A minibinder against a patatin family protein

The target, a patatin family protein: MDRVSLVLEGGGMRAVYTAGVLEALMKHEIEIPHVIGVSAGACNGSSYVSKQIERNKKVNIDYIDRPEYLSFKNLVKTRSIFGWDFIFNTLPNELEPFDFDTFNRSEQTFTIVTTKLDTGEPFYFDKNLPKDDLLTVLKASSSIPLLAPPVVYKEQTYFDGGVADPIPVERSLAEGHKKHLIVLTQNAGYQKTPMRFTRFARWSFRNHPAFLKTMLTRYQRYNQSLKKVEEMEANGEAFVIRPKMPVRVSRLEKNKNRLEALYNEGVKDMESDLNKVEKWLAQ

The starting binder, 63 residues long: MDKSTKKFFINLLAAVKAGKSLEELEKMIEKFNKSKGVKDPSGFDYVDKLFTKVYDEIIDDVT

Structure prediction before any mutation:
Amino acid sequence: MDRVSLVLEGGGMRAVYTAGVLEALMKHEIEIPHVIGVSAGACNGSSYVSKQIERNKKVNIDYIDRPEYLSFKNLVKTRSIFGWDFIFNTLPNELEPFDFDTFNRSEQTFTIVTTKLDTGEPFYFDKNLPKDDLLTVLKASSSIPLLAPPVVYKEQTYFDGGVADPIPVERSLAEGHKKHLIVLTQNAGYQKTPMRFTRFARWSFRNHPAFLKTMLTRYQRYNQSLKKVEEMEANGEAFVIRPKMPVRVSRLEKNKNRLEALYNEGVKDMESDLNKVEKWLAQ
Amino acid sequence: MDKSTKKFFINLLAAVKAGKSLEELEKMIEKFNKSKGVKDPSGFDYVDKLFTKVYDEIIDDVT
């Protein structure tokens, strides 16, 4: 199983589906040795690597009604729609402690995808980081252009990895992996359409033309990655887990019942495919 | 969602990115609330019910 990756798409609050899939993997003791995550996928992936049963459910759902987590007030007071201090400090250090020791001792590799502001190119962090830097890198992977400020880390500036590399399957291939377990947060047949808010984006990033180009062409890269995933699935290189029922959860969903339903769908879908996944892993 | 509401939420994002003060942002919100007949125009309750619809489309565009 040395050349098997787990590839985790982002999706804002839709990534509770991924949290459910990962919960089922952990409960059935399926440990994929190489994890690659983007945005909320990287956040969920971190608790999979730290082996913390139920932590993803708690972090994604139990605190959603706190104004500190996601609110318009956050935007006005802190310049970010998601509450960075709450999500990347209070939650992992106080309310739902992240197990940094288990994370660091894990033999799994963990790759966190970001986008560099200056070049518009993807940048890939691995988990070999100073302990205090993990939360900053997860924040960088999750910083949504237009709705959050960029993250500065070691004199470089980053935004969400979903801008440059939303489904990092080409990175997984470049790392030398031969089998790819891919968790998506969109239904089969989904296609991304061109960006709608182009005037606002052009104004916002007028001083960063490479990044702006990456934003404006994102929908093409997203659809190209979906096509690649489907080709890999057809030839047995990939196993794809994605919602089978229409996704009714937005990226900014605040309804606990909708979030819980999508989480439970992720658990159910992974458990339904458990024997198929185990056979596929053994081939 | 009507055009004036969508325009408000985009203009607010632009003001945030331009570095406008908390007081300036609160004045924008109060003016918007008054234009919609909100009984307590200095509060955030009305805009907090609406912002996710507009900003979800932005997130879908960029991530």

The site was largely hydrophobic, with a basic edge. All three binder helices gathered around target Phe72, and the first and third also covered target Leu75, Leu147 and Phe197. The binder's acidic C-terminal end lay among target Lys192, Arg196, Arg218 and Arg251. All structures and binding effects described here were computed, not measured.

Relative to the start, Phe51 to Tyr, Thr52 to Val and Glu57 to Lys made a better predicted binder. All lay in the third helix. Tyr51 kept target Phe72 and Ile81 and exchanged Ser71 for Leu252, against which Val52 set a wholly nonpolar side chain. Lys57 preserved a backbone hydrogen bond to target Arg196. Better packing around Leu252 may have helped, though no replacement was tested alone. All three were carried forward.

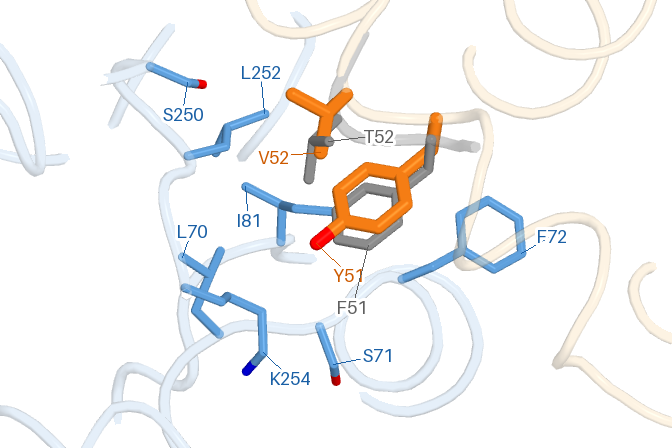
Phe51 to Tyr and Thr52 to Val near target Phe72, Ile81 and Leu252, with old side chains gray, new ones orange and target residues blue. The close-ups each come from a single predicted structure, whose polar contacts are dashed; the description keeps to bonds found in a majority of the models.

Lys6 to Leu with Tyr51 to Leu was predicted to be a large setback. Leu6, in the first helix, still met target Phe197, and Leu51 kept the tyrosine's partners. Contacts with target Trp203 and Met195 were lost elsewhere, but the contacts did not readily explain so large a drop. Neither replacement was kept.

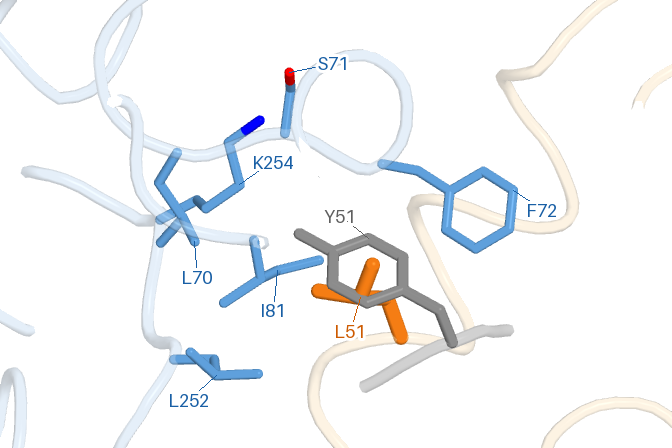
Tyr51 to Leu beside target Phe72, Ile81 and Leu252.

For Asp61 to Glu, the prediction was essentially no effect on binding. Near the end of the third helix, the longer acid reached target Phe197 and its backbone but gave up the salt bridge to Arg196 and a hydrogen bond to Arg218. Gains and losses may have cancelled, and Asp61 stayed.

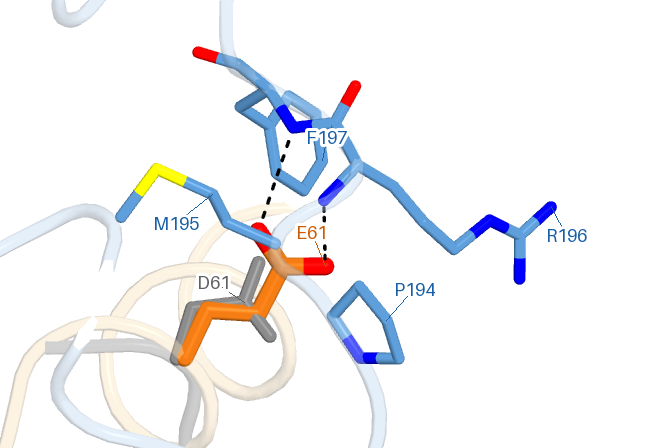
Asp61 to Glu beside target Met195, Arg196 and Phe197.

Phe9 to Tyr left the modelled binder about as good as before. Either ring rested on target Phe72 from the first helix, and the added hydroxyl found no hydrogen-bonding partner on the target. Phe9 was retained.

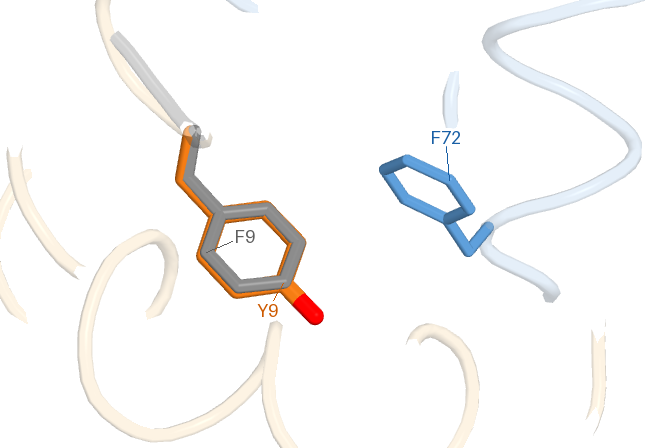
Phe9 to Tyr beside target Phe72.

With Leu12 to Met and Phe44 to Tyr built in, the binder was expected to be a tighter partner. Met12, in the first helix, lay against target Phe72 as leucine had. Tyr44, in the third, kept target Lys73 and Val76 and also reached Phe72, whose backbone regained a hydrogen bond from binder Asp48. Fuller enclosure of that ring plausibly explained the pair's gain, and this became the best design so far.

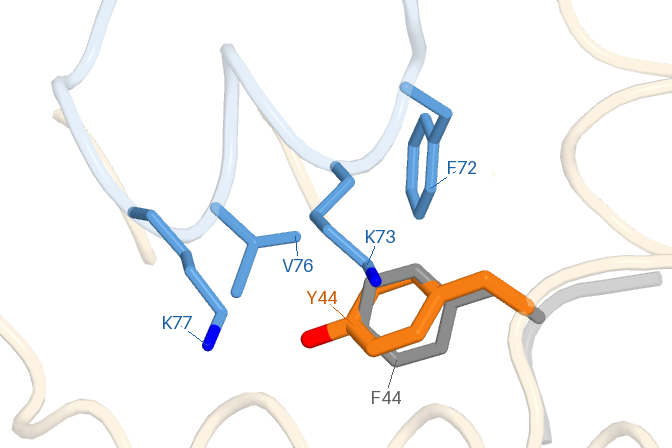
Phe44 to Tyr near target Phe72, Lys73 and Val76.

Lys6 to Asp, Ile10 to Val and Val54 to Phe gave a worse predicted binder. The short, charged Asp6 lost lysine's contact with target Phe197. The smaller Val10 still touched target Phe197 and Phe200, and the bulkier Phe54 still met Phe197 from the third helix. The fit around that ring may have suffered, but no single cause could be assigned. The variant was set aside.

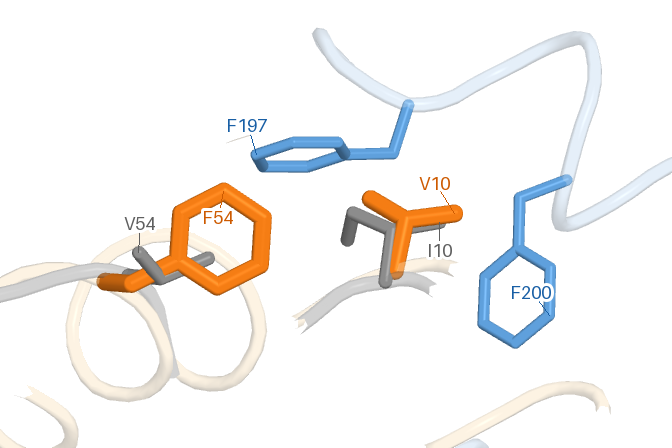
Ile10 to Val and Val54 to Phe near target Phe197 and Phe200.

Compared with the best design so far, Tyr55 to Phe, Lys57 to Pro and Ile58 to Leu made a roughly equivalent predicted binder. Phe55 kept target Phe72, Leu75, Ile81 and Leu147, suggesting that the ring mattered more than the hydroxyl. Pro57 held the backbone bond to target Arg196 but lost lysine's packing, while Leu58 added target Phe200. None of these third-helix replacements was adopted.

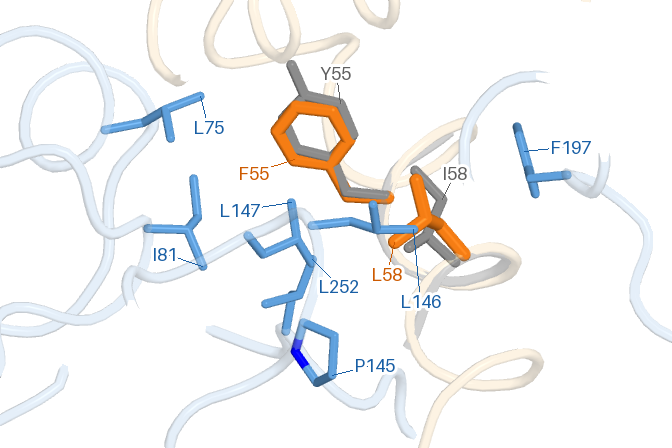
Tyr55 to Phe and Ile58 to Leu among target Leu75, Ile81, Leu146, Leu147 and Phe197.

Lys17 to Arg, Ile58 to Leu and Val62 to Ile were computed to make little difference. In the first helix, Arg17 left target Trp203 and Ser204 to hydrogen-bond with the backbone of Arg79 and Ala148. Leu58 lost target Leu147, and Ile62 gained target Ile144 but lost its backbone bond to Arg218. The exchanges apparently balanced, and none was kept.

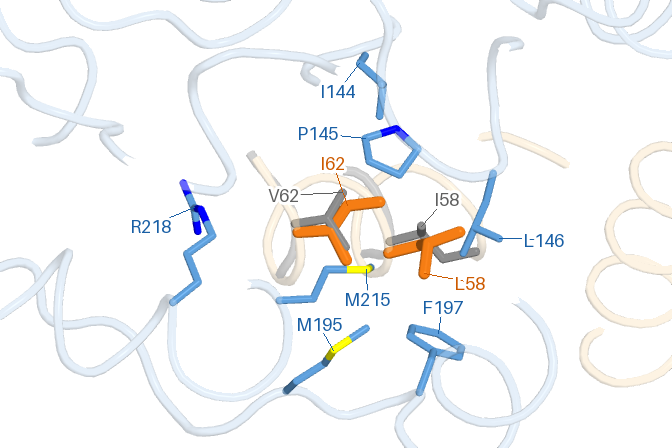
Val62 to Ile and Ile58 to Leu near target Ile144, Leu146, Phe197 and Met215.

For Lys17 to His, Asp60 to Glu and Thr63 to Tyr, the prediction was about the same binding. His17 reproduced lysine's contacts, and Glu60 kept salt bridges to target Lys192 and Arg251 but not Arg196. The terminal Tyr63 added hydrogen bonds to target Ser39 and Asp160, perhaps offset by first-helix contacts lost at target Phe197 and Phe200. The variant went no further.

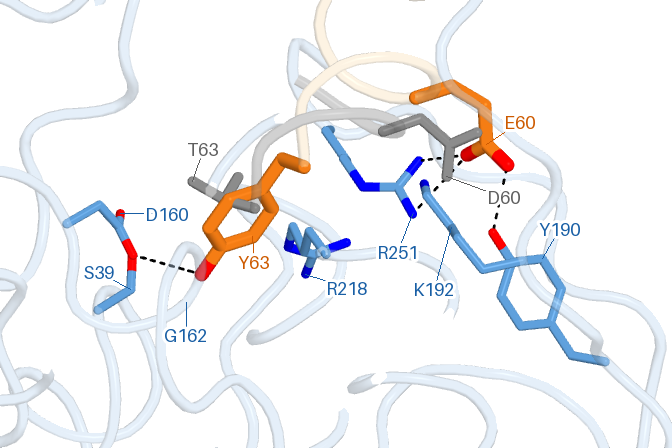
Thr63 to Tyr and Asp60 to Glu near target Ser39, Asp160, Lys192 and Arg251.

Phe9 to Lys with Met12 to Asn left a far weaker predicted binder. Both original side chains had leaned on target Phe72, whereas Lys9 made no lasting target contact and Asn12 only grazed the ring. Binder Lys6 and Ile10 also lost their contacts. Charged and polar groups were probably poor cover for an aromatic surface, and both were discarded.

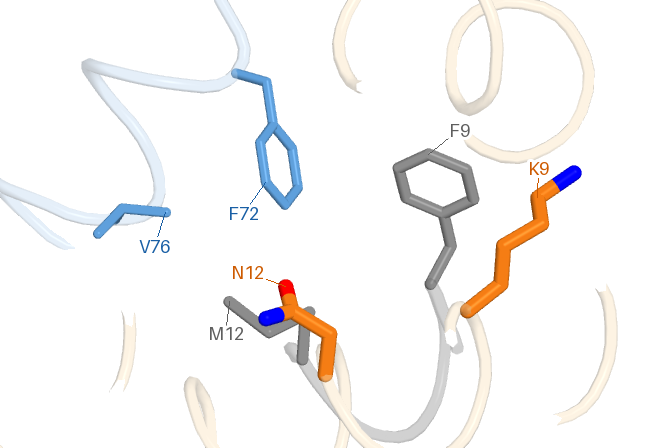
Met12 to Asn and Phe9 to Lys near target Phe72 and Val76.

With Leu13 to Thr, the binder was expected to be an essentially unchanged partner. Leucine had spanned target Leu75, Leu147 and Phe200 from the first helix, while the smaller, more polar threonine reached only Phe200. The contacts did not explain this tolerance. Leu13 remained.

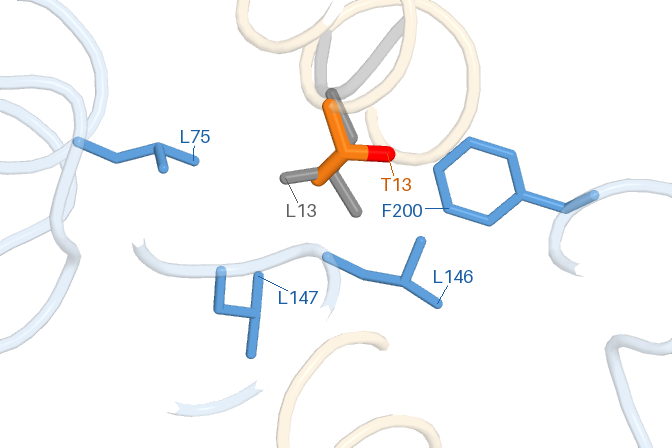
Leu13 to Thr near target Leu75, Leu147 and Phe200.

Lys17 to Arg, Tyr55 to Phe and Val62 to Leu gave no appreciable change in predicted binding. Arg17 again moved to the backbone of target Arg79 and Ala148, and Phe55 kept the tyrosine's hydrophobic neighbours. Leu62, like isoleucine before it, gained target Ile144 and lost the bond to Arg218. The best design so far stood.

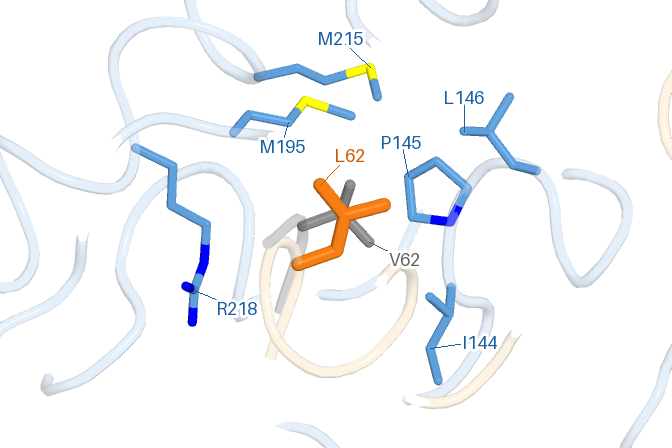
Val62 to Leu among target Ile144, Pro145, Met195 and Met215.

Against that design, Lys17 to Arg, Tyr51 to Ala and Tyr55 to Phe made a poorer predicted binder. Arg17 and Phe55 kept their predecessors' contacts, but Ala51 lost target Ser71, Ile81 and Leu252, retaining only Phe72. Since the other two replacements had been tolerated in the preceding variant, removal of the ring at position 51 was the likeliest cause, though it was not isolated. The variant was dropped.

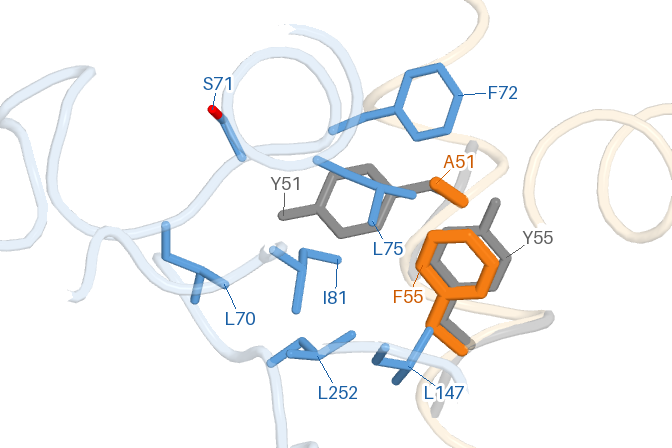
Tyr55 to Phe and Tyr51 to Ala near target Ser71, Phe72, Ile81 and Leu252.

Asp48 to Glu was predicted to be an improvement. From the third helix, aspartate had hydrogen-bonded to the backbone of target Phe72. Glutamate bonded to the backbones of both Phe72 and Lys73 and lay against target Ser71 and Phe72. Its extra methylene presumably gave the carboxylate better reach toward the backbone amides. The replacement was carried forward.

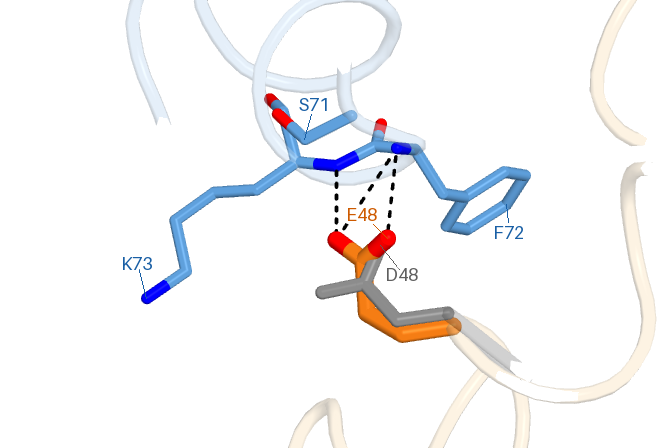
Asp48 to Glu beside target Ser71, Phe72 and Lys73.

For Asp60 to Glu with Asp61 to Tyr, the prediction was little effect on binding. Glu60 kept its hydrogen bonds but lost the salt bridges to target Lys192, Arg196 and Arg251. Tyr61 gave up polar bonds to target Arg196 and spread along Pro194 to Phe197. Broader packing may have compensated for the lost charge pairing. Neither replacement was adopted.

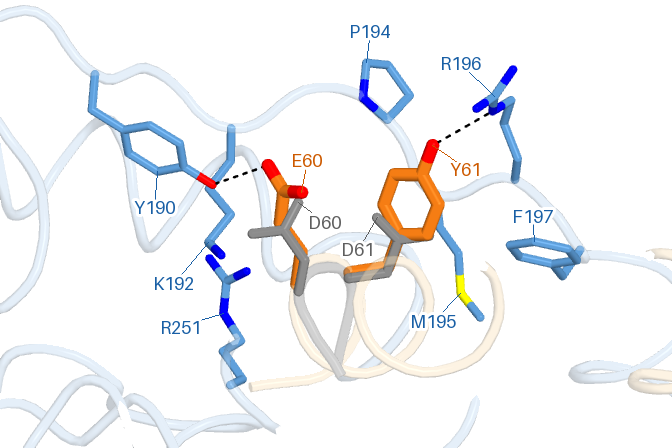
Asp60 to Glu and Asp61 to Tyr near target Lys192, Arg196, Phe197 and Arg251.

The best design overall combined Leu12 to Met, Phe44 to Tyr, Asp48 to Glu, Phe51 to Tyr, Thr52 to Val and Glu57 to Lys. It was predicted to bind far better than the start, and its interface was modelled with confidence.

Its sequence: MDKSTKKFFINMLAAVKAGKSLEELEKMIEKFNKSKGVKDPSGYDYVEKLYVKVYDKIIDDVT

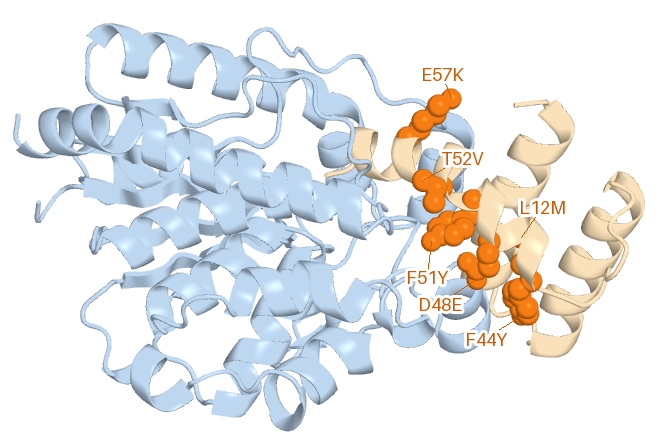
The final complex, with the target pale blue, the binder pale orange and side chains that differ from the start as orange spheres.

The predictions favored a binder that enclosed target Phe72 in aromatic and nonpolar side chains: Phe or Tyr at binder position 9, Met12 together with Tyr44, and rings at 51 and 55 that also reached target Ile81, with Val52 alongside on target Leu252. They also favored Glu48 against the target backbone, the only gain traced to a single replacement. Binder positions 6, 10, 54 and 58 covered target Phe197, and Asp60 and Asp61 met the basic edge, although their salt bridges appeared exchangeable for other contacts. Binder positions 13, 17, 57, 58 and 60 to 63 tolerated some variation. The changes to avoid, each seen only in combination, were polar residues at 9 and 12, loss of the ring at 51, and Leu or Asp at 6, the latter accompanied by Val10 and Phe54.